The starting design was a 113-residue nanobody modelled against a bacterial transposase IS200-like domain-containing protein.

Target sequence: MRIQHLNHSTYQHQYHIVWGTRGRRKILQSYVLPELKKSLHNTCKKYPTLWIDTVNTDQDHVHLQMGIPPNITVADAVQKLKACSSFALQKRFKFIREIYLEKDGIWSVGYFSSTIGLNETQLRKYIQWQGKRDKPRQFKLF

Starting nanobody: QVQLQESGGGLVQPGGSLRLSCAASGTDRILEDAGWYRQAPGKERELVASIDFEDHIYYAESVEGRFTISRDNVKNTLYLQMNSLKPEDTAMYYCRDSDTESWGQGTQVTVSS

Residues are numbered sequentially along each chain, not by an antibody scheme. The binder sat on a largely helical patch of the target. In CDR2, its Y58 lay against target F95 and I99, H56 rested on target Y31, the backbone of I57 hydrogen-bonded to Y31, and E54 formed a salt bridge with target R92. Binder D33 in CDR1 and D99 in CDR3 both paired with target K94.

Target E98 was held by a salt bridge from CDR3 R96 and hydrogen bonds from CDR3 S98 and framework Y37. Elsewhere in the framework, L47 touched target I99 and E61 paired with K26 in a target loop. All structures and outcomes here were computed, and none was measured in an assay.

## Step 1: S50Y, H56W and Y58N

The S50Y, H56W and Y58N variant was predicted to be a weaker binder than the running best, at this point the starting design. It could not be placed reliably on the target, so its contacts were unknown. Binder S50 had only grazed target F95, while H56 had met Y31 and Y58 had covered F95 and I99. Two larger rings may have crowded CDR2, or asparagine may have left a hydrophobic patch bare, but the three swaps could not be separated.

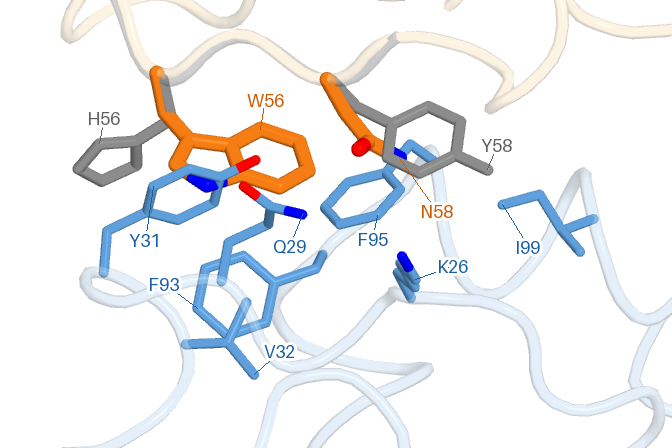
Y58N and H56W laid onto the earlier pose near target Y31, F95 and I99, with old side chains gray, new ones orange and target residues blue. Here and below, any dashes link polar atoms that lie close in one sampled model; the text counts only contacts that most of the models share.

## Step 2: Y58D and D99S

Relative to the running best, Y58D with D99S made the nanobody a poorer predicted binder, again without a dependable pose. Aspartate put a short, charged side chain where a ring had covered target F95 and I99. Serine removed one of the binder's two salt bridges to target K94. Either loss could have mattered.

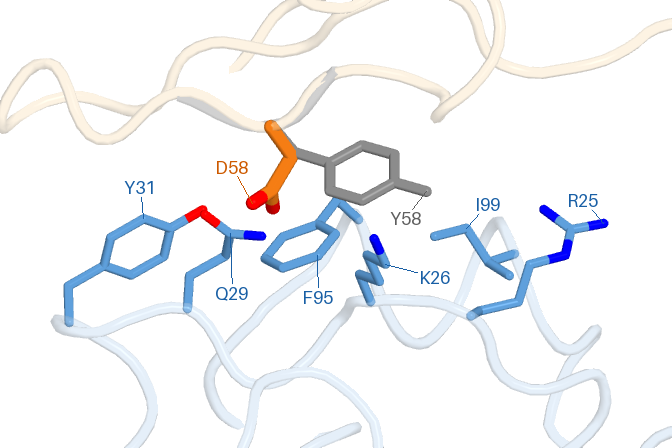
Y58D laid onto the earlier pose, with target K26, Y31, F95 and I99 nearby.

## Step 3: H56W

In the H56W variant, the modelled bond with the target was weaker than in the running best. No trustworthy pose emerged, so this swap alone was enough to unsettle the model. Histidine had rested against target Y31, and the larger, less polar indole may not have suited that spot.

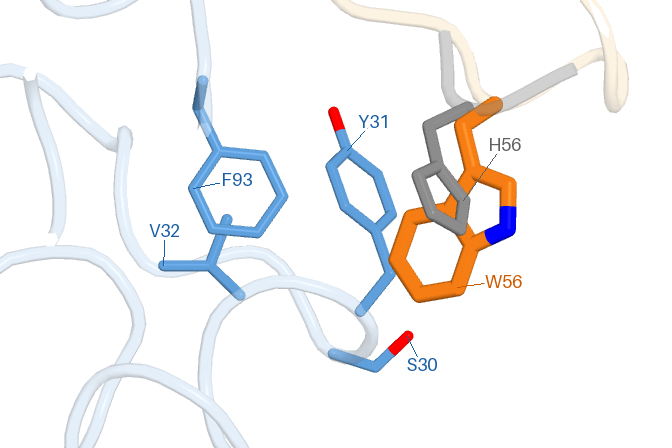
H56W laid onto the earlier pose beside target Y31, V32 and F93.

## Step 4: S98K

The S98K variant was predicted to be a weaker binder than the running best. Binder S98 had hydrogen-bonded to target E98, and lysine could in principle have made a salt bridge there, but the complex could not be modelled with confidence. One possible reason was the positive charge already nearby on target K94 and binder R96.

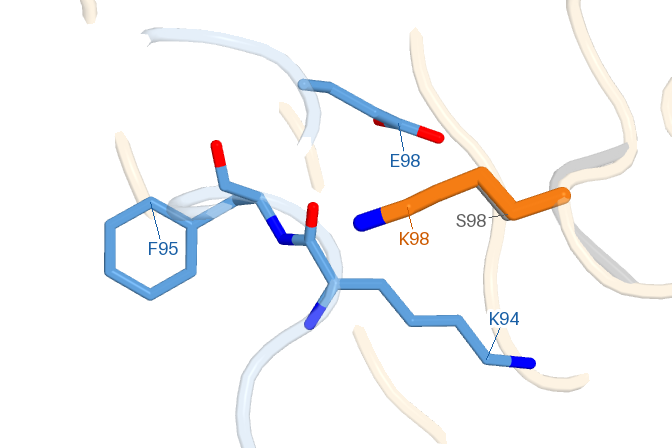
S98K laid onto the earlier pose next to target K94, F95 and E98.

## Step 5: I57L

Relative to the running best, I57L left the nanobody an about equivalent binder in the prediction. Leucine made the same backbone hydrogen bond to target Y31 as isoleucine. A main-chain contact can survive an exchange of similar side chains, which probably explained the tolerance. The starting design remained the running best.

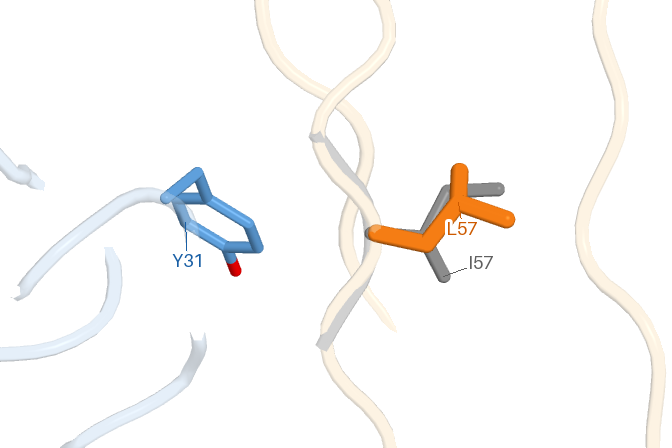
I57L beside target Y31, with the old binder laid onto the new pose.

## Step 6: S98F

In the S98F variant, the predicted bond with the target was far stronger than in the running best. The binder gave up serine's hydrogen bond to target E98, and the new ring nestled against target K94, F95 and E98. Binder R96 also came to lie against E98, adding to its salt bridge.

Lysine and glutamate have nonpolar stems behind their charged tips. Together with F95, these stems probably offered a surface that a ring could cover and serine could not. S98F was carried forward.

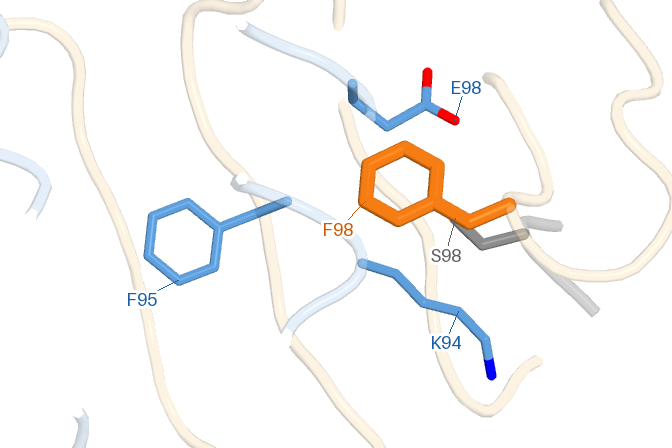
S98F among target K94, F95 and E98.

## Step 7: D33E, F53D and Y58W

The D33E, F53D and Y58W variant was predicted to be a stronger binder than the running best. Binder E33 kept the contact and salt bridge with target K94, and position 53 had no lasting contact before or after. W58 retained tyrosine's hold on target F95 and I99, reached R25 and Q29 in the target loop, and hydrogen-bonded to the backbone of K26.

An indole offers both a broad face and an NH donor, which suits a site where hydrophobic side chains border an exposed backbone. That made Y58W a plausible contributor, though it was not tested alone. All three swaps were kept.

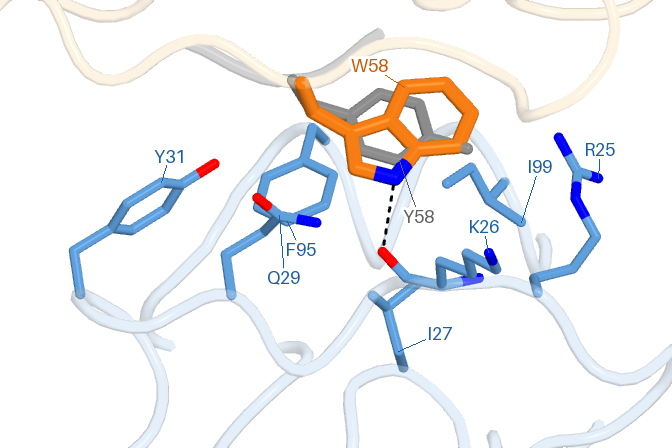
Y58W with target R25, K26, Q29, F95 and I99 around it.

## Step 8: F98K

Relative to the running best, F98K made the nanobody a far poorer predicted binder. Lysine lay along target E98 and formed a salt bridge with it, but lost the ring's contacts with K94 and F95. Binder Y37 also lost a hydrogen bond to the E98 backbone, and R96 no longer pressed against E98. An extra ion pair apparently could not replace the packing, consistent with lysine's poor showing in step 4.

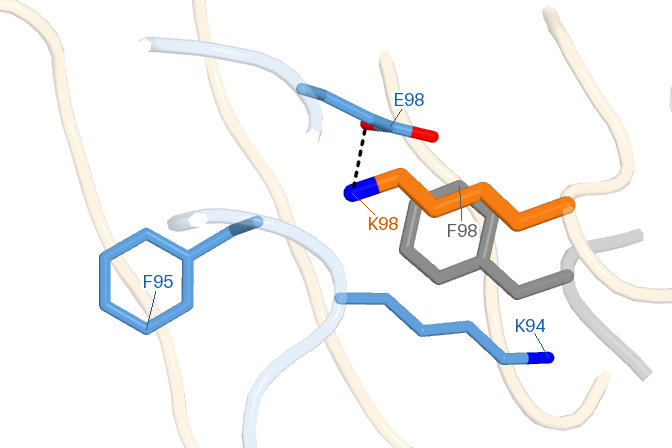
F98K beside target K94, F95 and E98.

## Step 9: I30V and E101K

In the I30V and E101K variant, the computed bond with the target was stronger than in the running best. Neither binder position, 30 in CDR1 or 101 in CDR3, made a persistent target contact before or after, so the contacts did not explain the gain. Both swaps were carried forward.

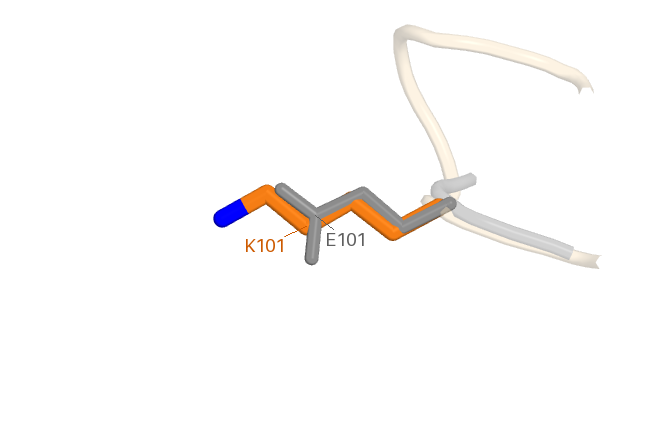
E101K on the binder, with no target residue close enough to be drawn.

## Step 10: H56L

The H56L variant was predicted to be a weaker binder than the running best. Leucine still touched target Y31, but binder W58 lost its contact with target R25. Replacing the small polar ring may have shifted how CDR2 sat, with the cost appearing two residues away.

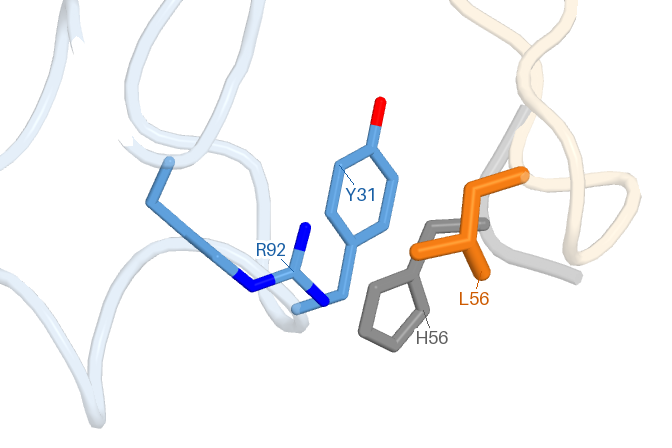
H56L near target Y31 and R92.

## Step 11: H56V and I57L

Relative to the running best, H56V with I57L made the nanobody a far poorer binder in the model. Both positions kept their contacts with target Y31. However, binder E54 lost its salt bridge to target R92, W58 lost R25, and F98 lost F95. I57L had been about neutral on the starting design, which pointed to the short, branched valine as the likelier cause, although a joint effect remained possible.

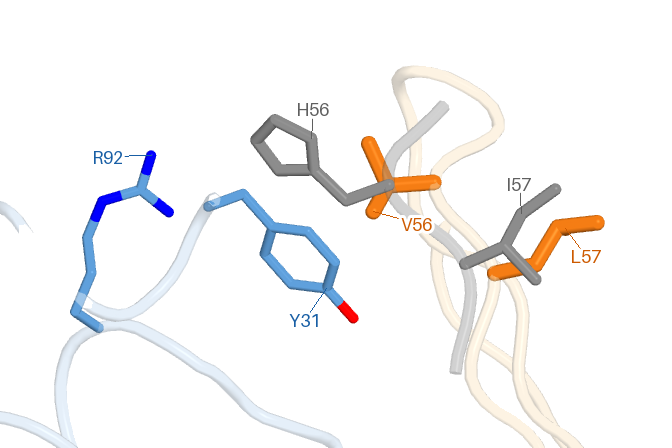
H56V and I57L near target Y31 and R92.

## Step 12: H56F

In the H56F variant, the predicted bond with the target was weaker than in the running best. Phenylalanine kept the contact with target Y31, and binder D52 even gained a salt bridge to target R92, so the contacts did not account for the decline. With tryptophan, leucine and valine also faring worse, histidine's combination of compact shape and polarity seemed to matter here.

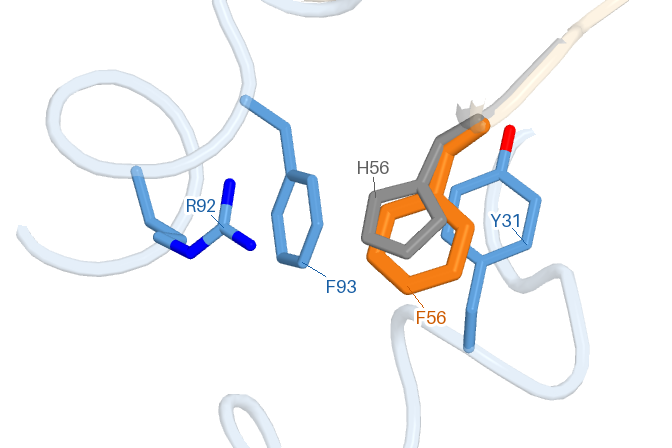
H56F near target Y31, R92 and F93, with the old binder laid onto the new pose.

## Step 13: W58Y and F98S

The W58Y and F98S variant, which restored two starting residues, was predicted to be a far weaker binder than the running best. Binder Y58 still covered target F95 and I99 but gave up R25, Q29 and the K26 backbone hydrogen bond. Binder S98 only brushed target K94 and E98. As in step 8, Y37 lost its hydrogen bond to the E98 backbone and R96 its packing against E98, suggesting that the ring at 98 helped seat these neighbours.

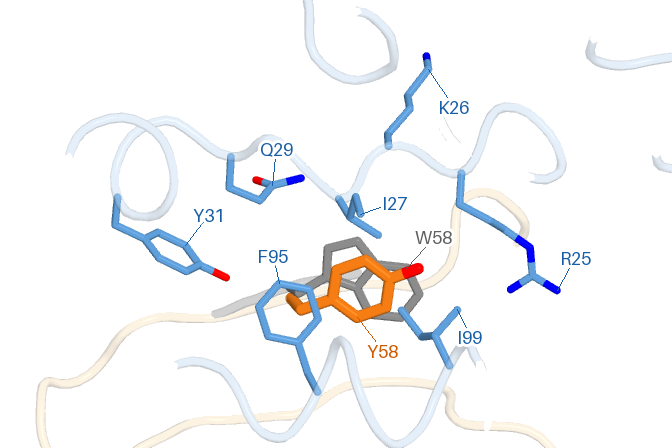
W58Y with target R25, K26, Q29, F95 and I99 around it.

## Step 14: H56L and F98S

Relative to the running best, H56L with F98S made the nanobody a far poorer predicted binder, and its placement on the target was uncertain. The swaps removed the histidine beside target Y31 and the ring against K94, F95 and E98. H56L alone had cost less and kept a pose, so losing F98 probably deepened the damage.

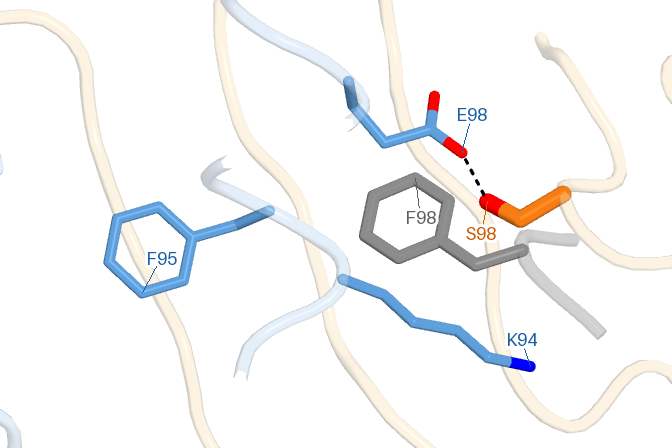
F98S beside target K94, F95 and E98.

## Step 15: E33D, S50W and W58R

In the E33D, S50W and W58R variant, the modelled bond with the target was far weaker than in the running best. No reliable pose was found. Aspartate at 33 had paired with target K94 in earlier designs, making it the least likely culprit. Tryptophan at 50 added bulk where serine had just grazed target F95, and arginine at 58 replaced the indole with a positive charge near target R25 and K26. Crowding, repulsion or both may have been responsible.

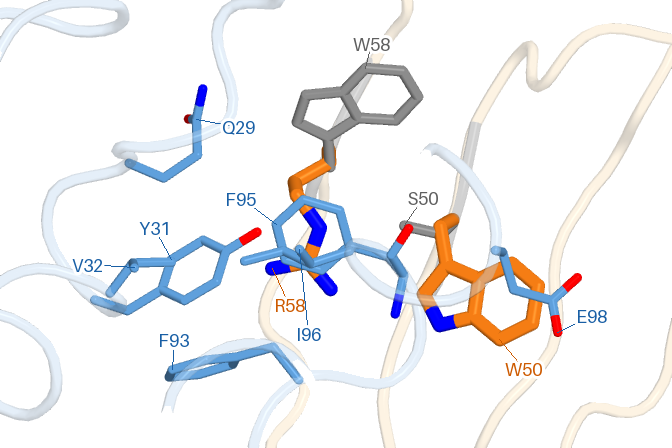
W58R and S50W laid onto the earlier pose near target Q29, Y31, F95 and E98.

## Step 16: R96N and F98W

The R96N and F98W variant was predicted to be a far weaker binder than the running best, and it too lacked a credible pose. Asparagine, short and neutral, could not reproduce binder R96's salt bridge to target E98. Tryptophan may have been too large for the space between target K94, F95 and E98, but neither swap was tested alone.

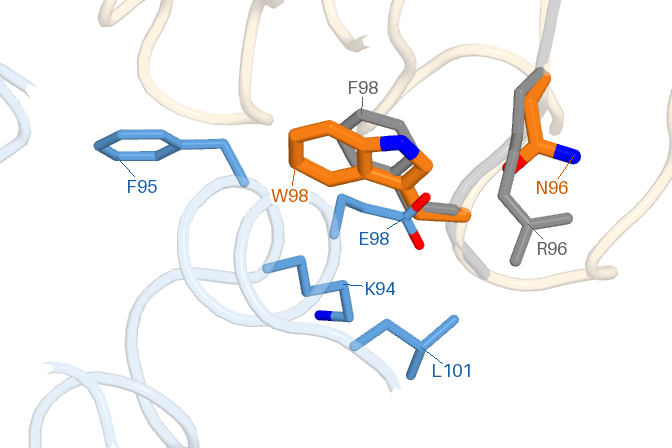
F98W and R96N laid onto the earlier pose near target K94, F95 and E98.

## The best design and what the target favors

The best design overall came from step 9 and carried I30V, D33E, F53D, Y58W, S98F and E101K. It had a confidently modelled interface and was predicted to bind far better than the starting design.

Final nanobody: QVQLQESGGGLVQPGGSLRLSCAASGTDRVLEEAGWYRQAPGKERELVASIDDEDHIWYAESVEGRFTISRDNVKNTLYLQMNSLKPEDTAMYYCRDFDTKSWGQGTQVTVSS

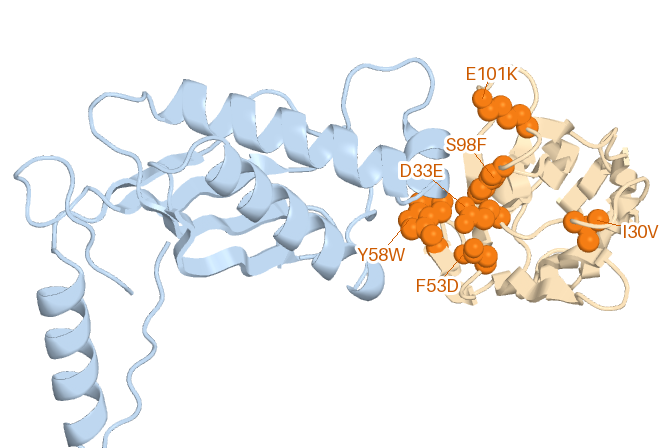
The whole final complex, with the target pale blue, the binder pale orange and the side chains that differ from the start as orange spheres.

The predictions favored two aromatic anchors around target F95. Phenylalanine at binder 98, the only swap that improved the design when tested alone, covered target K94, F95 and E98. Tryptophan at binder 58 spanned from target F95 and I99 to the loop at R25, K26 and Q29. Beside target Y31, the predictions favored histidine at binder 56, while 57 contributed through its backbone and accepted isoleucine or leucine.

Polar contacts surrounded these anchors. Acidic side chains at binder 33 and 99 paired with target K94, E54 paired with R92, and R96 and Y37 held target E98. Framework E61 lay against target K26.

The predictions argued against lysine or serine at binder 98 and against hydrophobic replacements for H56. On weaker evidence from combined swaps, they also disfavored small polar or charged residues at 58, large rings at 50, and removing the charges at 96 or 99. New salt bridges in steps 8 and 12 came with poorer predicted binding, so an added ion pair was no reason to give up a well-fitting ring.